Varying a nanobody against an Asp23/Gls24 family protein

The target is an Asp23/Gls24 family envelope stress response protein from Clostridia.

Target sequence: MKIMLKKLMKNRNKNRNRKTEKMWKVMNLSDIQGKFEISNDVLISLVSHVLDEIEGLQPGTSSGFARWGRKSIRVKQEDQGVIVEVRVIADYGVAIHKAAEEAVEKISSKIQEITGLKVSEIRIKVEGVNYE

Starting nanobody (numbered sequentially, not by an antibody scheme): QVQLQESGGGLVQAGGSLRLSCAASGSVSDIILAGWYRQAPGKEREFVAAILLGVSIVYADSVKGRFTISRDNAKNTVYLQMNSLKPEDTAVYYCAVLLFSSISFAYWGQGTQVTVSS

Here is the predicted structure of the unmutated complex.
């Protein structure tokens, strides 16, 4: 019976600190967030989803059309928080610093929003530029 | 935007089994969290099971060992296999998903009735 994180409170309008009616229209992520086991594979998958939204960066693997995965994304979960390292190849003509800043910002926010884990460091390592 | 179509509900005797399906269409590659909730008459909607990124799974204590959630990415469908059903499982079952692009808003199915007779 620990699925409803605010269940312990049976009622209240009231329902306390808990949440407003909006929370019931949304799948209540906070109710189940601490119940998931957040593996490195889950974190790598989240980072991959972020990177798919960012134009101008490709996976930094030796295989041409490689997708984001463990070869290009490494994660560690430490006491201070999650550490993420991403190896990328930038498309020709892309403002690399802007794409990297966007990646850092979105990776941090999405990991925190979805898993509740802190992100202590994100490293974007640009390994080259893709001239086509 | 995602649309959800639930199916598989019905009337079953205690001890029986049902498999609920939730077929998703639209921006389905954006789905990161899918789950099932249920609501019995006069009671609050309660969590049943959820699957995060097709990998991490959580169940409510009341259904652990009897219910199994799974996801078929090729069909964009989430399943809830319900075994050893009890009259207490009688409820409207709702599928819900969260999208990566907008985790503040869940998309809900219309609900499917499950009735377990003793």
């Amino acid at each position: 019976m620990k699925i409803m994180l605010k269940k312990l409170m049976k009622n209240r309008n009231k329902n306390r600190n808990r949440k407003t009616e909006k929370m019931w229209k949304v799948m209540n992520l906070s109710d189940i967030q601490g119940k998931f086991e957040i593996s490195n594979d889950v974190l790598i998958s989240l980072v991959s989803h972020v990177l798919d939204e960012i134009e101008g960066l490709q996976p930094g693997t030796s295989s041409g059309f490689a997708r984001w995965g463990r070869k290009s994304i490494r994660v560690k979960q430490e006491d201070q928080g999650v550490i993420v390292e991403v190896r990328v190849i930038a498309d020709y003509g892309v403002a690399i610093h802007k794409a990297a800043e966007e990646a850092v910002e979105k990776i941090s926010s999405k990991i925190q929003e979805i898993t509740g884990l802190k992100v202590s460091e994100i490293r974007i390592k640009v390994e080259g530029v893709n001239y086509e | 935007q995602v649309q959800l179509q639930e199916s598989g509900g019905g009337l079953v005797q205690a001890g029986g089994s049902l498999r609920l399906s939730c077929a998703a269409s639209g921006s389905v590659s954006d789905i990161i969290l899918a789950g099932w909730y249920r609501q019995a008459p006069g009671k609050e909607r309660e969590f049943v099971a959820a699957i995060l990124l097709g990998v991490s799974i959580v169940y409510a204590d009341s259904v652990k060992g009897r219910f199994t959630i799974s996801r078929d990415n090729a069909k964009n469908t989430v399943y809830l296999q319900m075994n050893s059903l009890k009259p207490e499982d009688t409820a409207v079952y709702y599928c819900a998903v969260l999208l990566f692009s907008s985790i503040s808003f869940a998309y809900w199915g219309q609900g499917t009735q499950v009735t377990v007779s003793s």

Every structure, and every gain, loss or lack of change in binding, is a computed estimate rather than a measurement.

Relative to the starting nanobody, which is the first working design, a variant with p.Gly35Asp and p.Phe100Ile probably binds far worse. The binder's Phe100, in CDR3, lies against target helix residues including His49, Val50 and Ile114, and its backbone hydrogen-bonds to target Lys110. Gly35, in CDR1, has no steady contact. The variant cannot be placed reliably on the target, and either the new charge or the reshaped side chain could be responsible.

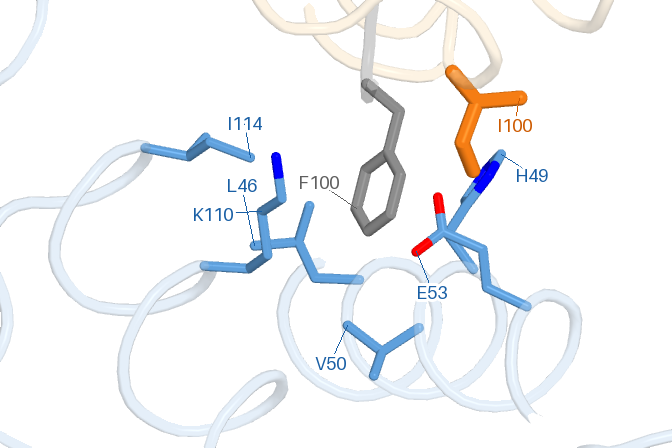
The p.Phe100Ile change, overlaid on the earlier design's pose near target His49, Val50 and Lys110, with the old side chain gray, the new one orange and target residues blue. Each close-up shows one of several predicted models, with close polar atoms joined by dashes; the text follows the consensus of the predictions, so the two can differ.

With p.Val55Ile, predicted binding improves over the working design. In CDR2, Val55 rests on target Val42, whereas isoleucine reaches both Val42 and Asp41. The binder's Trp108 also gains contact with target Val26. The extra carbon plausibly covers more of the helix surface while preserving the branched, nonpolar character of the position. This variant becomes the working design.

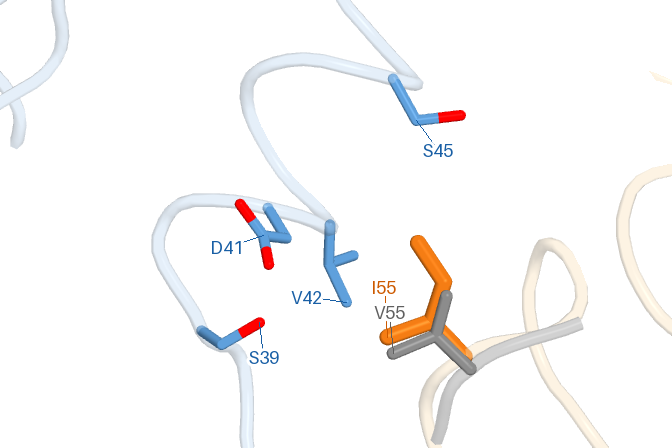
The p.Val55Ile change beside target Asp41 and Val42.

The predicted consequence of p.Leu52Ile together with p.Val58Leu is greatly weakened binding. Both CDR2 residues meet the ring of target Phe36, and Val58 also touches target Lys35. One change moves a branch toward the backbone and the other lengthens the side chain. No dependable arrangement emerges, which suggests that shape matters here as well as hydrophobicity, though the two effects cannot be separated.

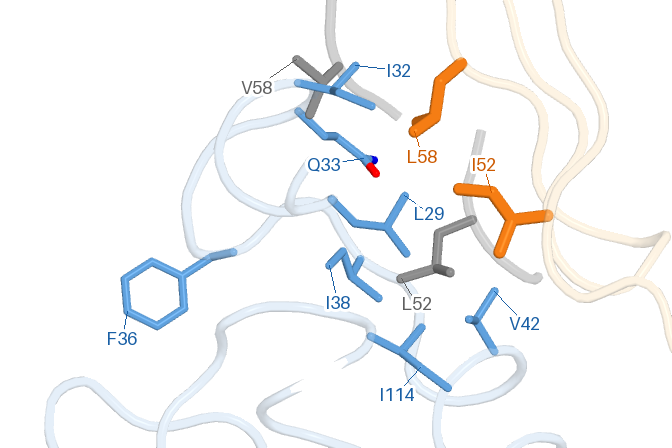
The p.Leu52Ile and p.Val58Leu changes around target Phe36.

Owing to p.Ile32Leu and p.Ser56Asn, the modelled complex weakens greatly. At binder position 32, in CDR1, leucine keeps the contact with target Ile114. In CDR2, Asn56 retains serine's contact with target Phe36 and its hydrogen bond to the Glu37 backbone, while adding contact with Val42 and a hydrogen bond to Ser39. However, the nanobody shifts, and its Phe100 loses both target Val50 and the bond to Lys110. Local gains may thus be outweighed by losses elsewhere.

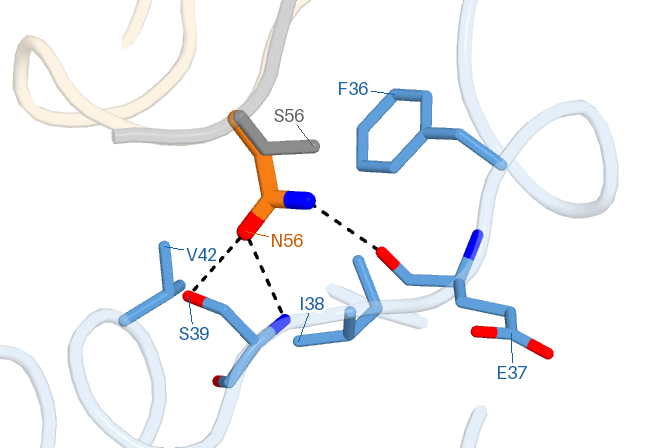
The p.Ser56Asn change near target Phe36, Glu37 and Ser39.

Combining p.Ala50Lys with p.Ile103Asn is predicted to weaken binding severely. The binder's Ala50, in CDR2, only grazes target Ile32 and Phe36, while Ile103, in CDR3, leans on target Glu113 and Ile114. The variant has no trustworthy placement. Both changes bring polar groups toward nonpolar surface, where shedding water is costly, so either might account for the result.

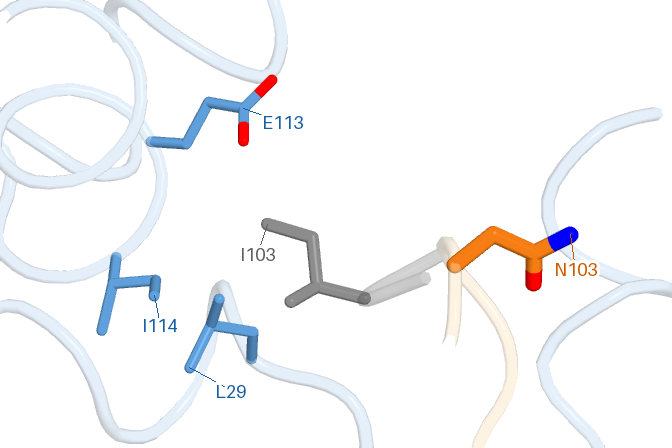
The p.Ile103Asn change, overlaid on the earlier design's pose near target Glu113 and Ile114.

For the variant with p.Leu53Gly and p.Val58Ala, the predicted affinity declines. Leu53, in CDR2, covers target Leu46, and glycine leaves no steady contact there. Ala58 still meets target Lys35 and Phe36. The nanobody moves, its Ile32 trading target Ile114 for Leu46, while its Leu52 picks up Ile114 and its Phe47 picks up Lys35. Losing the leucine side chain is a plausible cause, but it is not tested alone.

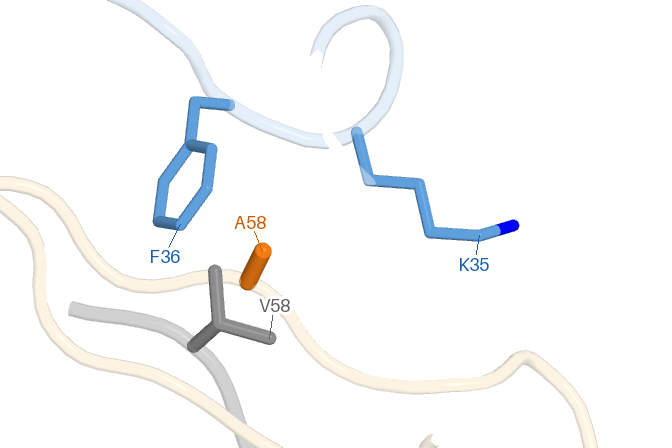
The p.Val58Ala change beside target Lys35 and Phe36.

Relative to the working design, p.Leu53Lys with p.Phe105Leu probably binds much worse. Lysine puts a charge where the binder's Leu53 meets nonpolar target Leu46, and leucine replaces a CDR3 ring that just brushes target Met23. The new contacts cannot be assigned with confidence. Both results at position 53 are compatible with a preference for a hydrophobic side chain, although each involves a second change.

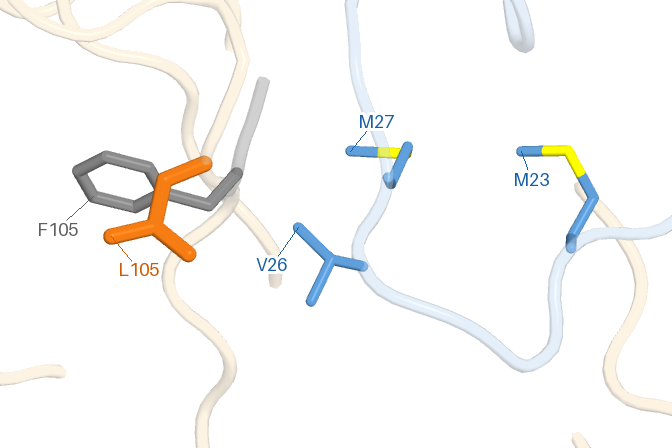
The p.Phe105Leu change near target Met23, Val26 and Met27.

With p.Phe100Asn, predicted binding deteriorates sharply. A small polar amide replaces the binder's ring between target His49, Val50, Glu53, Lys110 and Ile114, and no reliable complex is obtained. Because this change stands alone, it shows that position 100 is sensitive. The site presumably needs nonpolar bulk against Val50 and the carbon portions of the surrounding side chains.

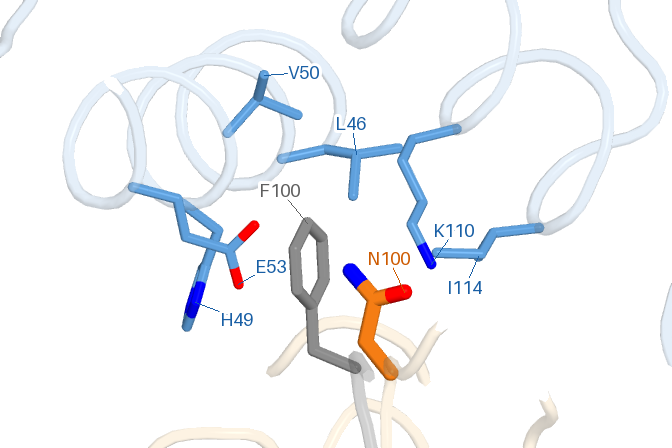
The p.Phe100Asn change, overlaid on the earlier design's pose among target His49, Val50, Lys110 and Ile114.

The expected consequence of p.Ser101Glu is roughly preserved binding. Ser101, in CDR3, has no steady partner, and glutamate only skims target Glu53. The nanobody shifts and its Phe100 loses target Ile114, without an evident net cost. Position 101 seems peripheral enough to tolerate a charge, but the working design keeps serine.

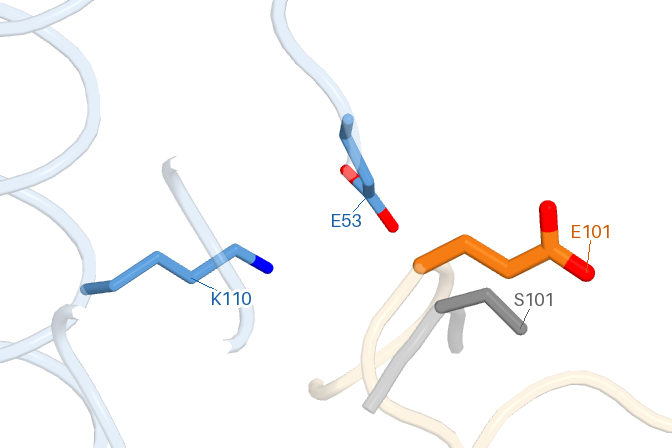
The p.Ser101Glu change near target Glu53 and Lys110.

Owing to p.Val58Arg, the predicted complex becomes far weaker. The binder's compact valine fits against target Lys35 and Phe36, whereas the arginine variant finds no dependable position. Its length may crowd this surface, and its positive charge may be unwelcome beside Lys35.

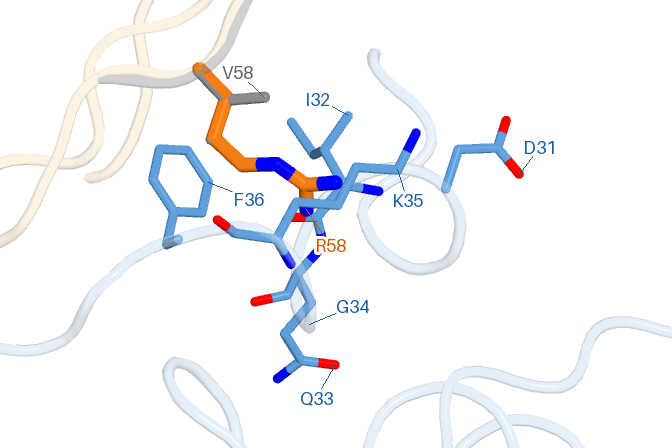
The p.Val58Arg change, overlaid on the earlier design's pose near target Lys35 and Phe36.

Together, p.Leu52Val and p.Leu98Gly are expected to weaken binding greatly. The binder's Leu52 contacts target Phe36, and Leu98, in CDR3, contacts target Met27 and Leu29. Shortening one side chain and deleting the other could leave gaps in two hydrophobic patches, and glycine also makes the backbone more flexible. The placement is too uncertain to show which matters more.

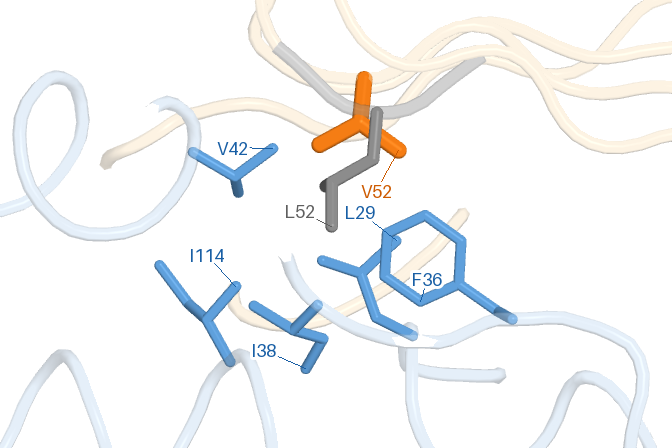
The p.Leu52Val change near target Phe36, Ile38 and Val42.

For the p.Phe100Tyr variant, the computed affinity declines steeply. Tyrosine adds only a hydroxyl to the binder's ring, yet the fit against target His49, Val50, Lys110 and Ile114 gives way to an unreliable model. The site may lack room for the longer side chain or a partner for its polar tip. Aromatic character alone is evidently insufficient.

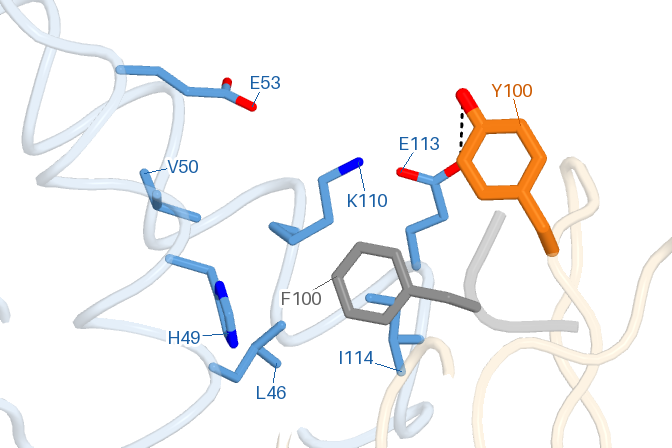
The p.Phe100Tyr change among target His49, Val50, Lys110 and Ile114.

Relative to the working design, p.Ser56Val probably binds far worse. The binder's Ser56 sits against target Phe36 and hydrogen-bonds to the backbone of Glu37. Valine has no polar side-chain group, and the variant cannot be positioned reliably. Since the asparagine variant keeps that bond and also fares poorly, albeit with a second change, small size may matter along with polarity.

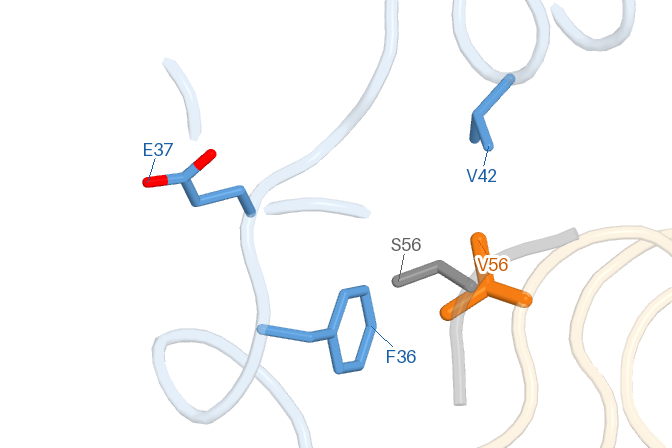
The p.Ser56Val change beside target Phe36, Glu37 and Val42.

With p.Val58Ala and p.Ile103Pro, predicted binding improves. The binder's Ala58 keeps target Lys35 and Phe36, and Pro103 keeps target Glu113 and Ile114. Its Phe47 gains Lys35 and its Ala50 gains Phe36, while Ser56 loses Phe36 and Trp108 loses target Val26. Alanine may let neighboring residues approach more closely, and proline may stiffen CDR3, but neither can be credited separately. Both enter the working design, so the earlier alanine variant's decline probably reflects its accompanying glycine.

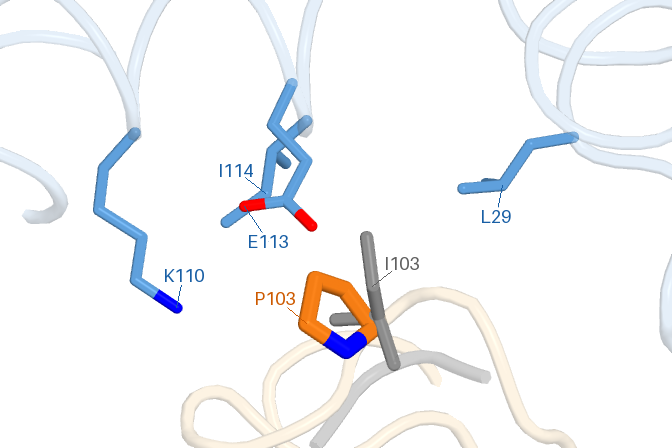
The p.Ile103Pro change near target Glu113 and Ile114.

The p.Ile51Lys change has essentially no effect on predicted binding. Isoleucine and lysine at this CDR2 position both make only glancing contact with target Phe36. The side chain probably points mostly away from the interface, which would explain why such different chemistry is tolerated. The working design retains isoleucine.

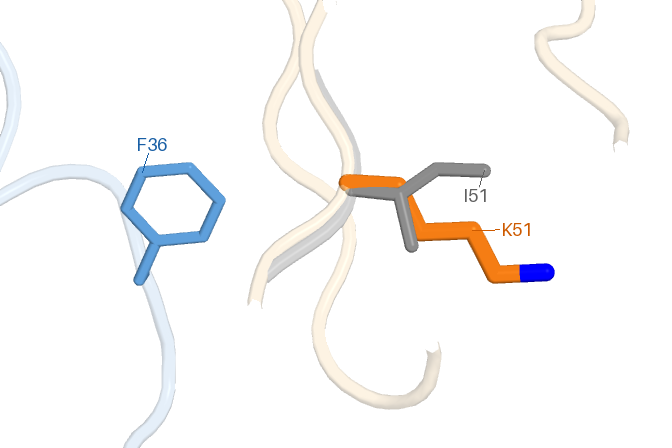
The p.Ile51Lys change near target Phe36.

For the p.Ala58Tyr variant, the predicted affinity falls sharply. Tyrosine keeps target Phe36 but exchanges Lys35 for target Ile32. The nanobody is displaced: its Leu52 gains target Leu29, but its Leu33 and Ala50 lose Phe36 and its Phe47 loses Lys35. The large ring appears to pry its neighbors away, consistent with the poor results for the arginine and leucine variants at position 58.

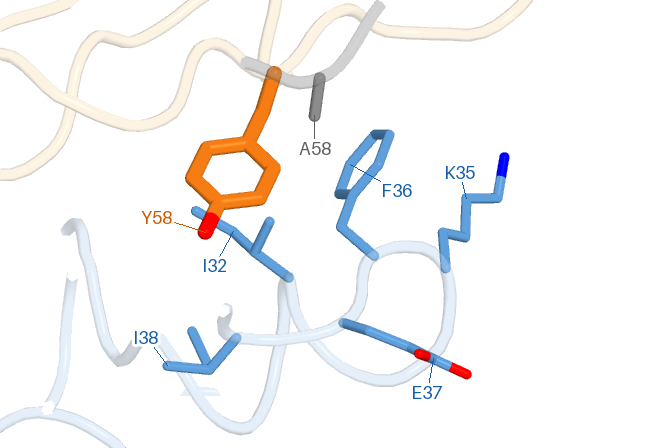
The p.Ala58Tyr change near target Ile32, Lys35 and Phe36.

Relative to the working design, p.Ile55Gly with p.Leu98Tyr probably binds much worse. Glycine removes the binder side chain that covers target Asp41 and Val42, while tyrosine puts a bulky ring where leucine meets target Met27 and Leu29. No convincing arrangement results. A gap at one site or crowding at the other could explain the loss.

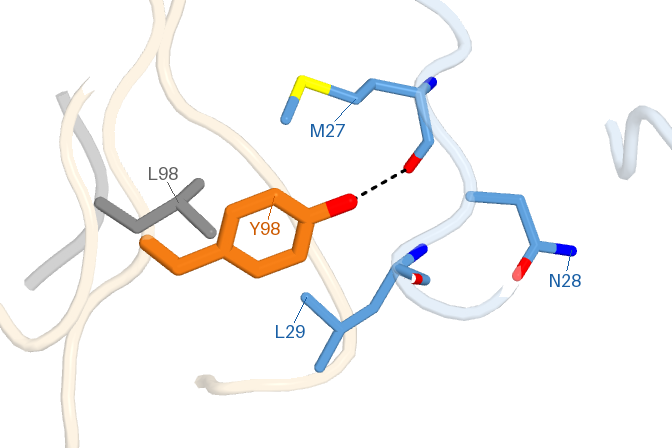
The p.Leu98Tyr change beside target Met27, Asn28 and Leu29.

With p.Phe100Leu, predicted binding improves. The binder's leucine keeps target His49, Val50 and Lys110, including the backbone hydrogen bond, but gives up the ring's contacts with Leu46, Glu53 and Ile114. Its Leu53 gains target His49, while its Asp30 comes near the like-charged target Glu53. These contacts do not readily explain the gain. Leucine may simply fit more easily, offering nonpolar bulk without tyrosine's length, asparagine's polarity or isoleucine's branch near the backbone. The change is carried forward.

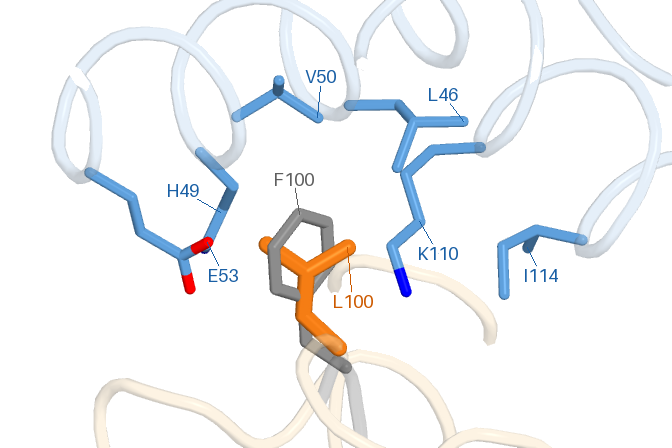
The p.Phe100Leu change among target His49, Val50 and Lys110.

The best design overall carries p.Val55Ile, p.Val58Ala, p.Phe100Leu and p.Ile103Pro. It is predicted to bind far better than the starting nanobody, with a confidently modelled interface.

Its sequence is: QVQLQESGGGLVQAGGSLRLSCAASGSVSDIILAGWYRQAPGKEREFVAAILLGISIAYADSVKGRFTISRDNAKNTVYLQMNSLKPEDTAVYYCAVLLLSSPSFAYWGQGTQVTVSS

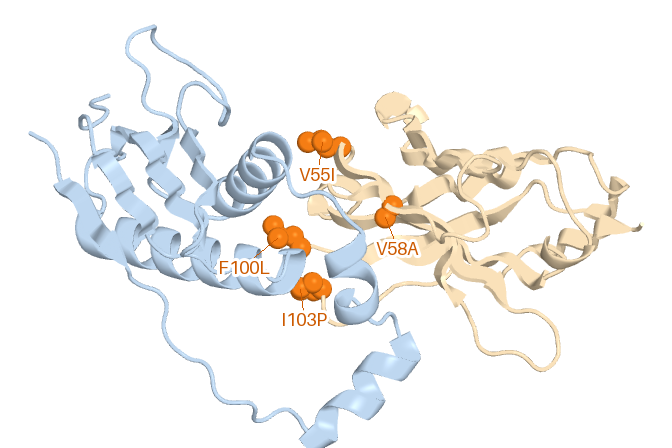
The whole final complex, with the target pale blue, the binder pale orange and side chains that differ from the start shown as orange spheres.

Against this target, the predictions favor closely fitted, mostly nonpolar side chains. Target Phe36 gathers the binder's Leu33, Ala50, Leu52 and Ala58, with a small residue preferred at 58 and serine at 56 to bond with the target's Glu37 backbone. The target helix from Asp41 to Val50 is served by Ile55, Leu53 and Leu100, the last also bonding to target Lys110. The binder's Ile32 and Pro103 cover target Ile114, and its Leu98 and framework residues Tyr37 and Trp108 cover target Met27. Support for keeping leucine at 52, 53 and 98 is less direct, since it comes from paired changes.

The predictions disfavor large side chains at binder position 58, valine at 56, and asparagine or tyrosine at 100. They also caution against putting glycine or charge into the hydrophobic contacts. Charge is tolerated, without benefit, at the peripheral positions 51 and 101. Throughout, a side chain's fit with its neighbors appears to matter more than how much of the target it touches.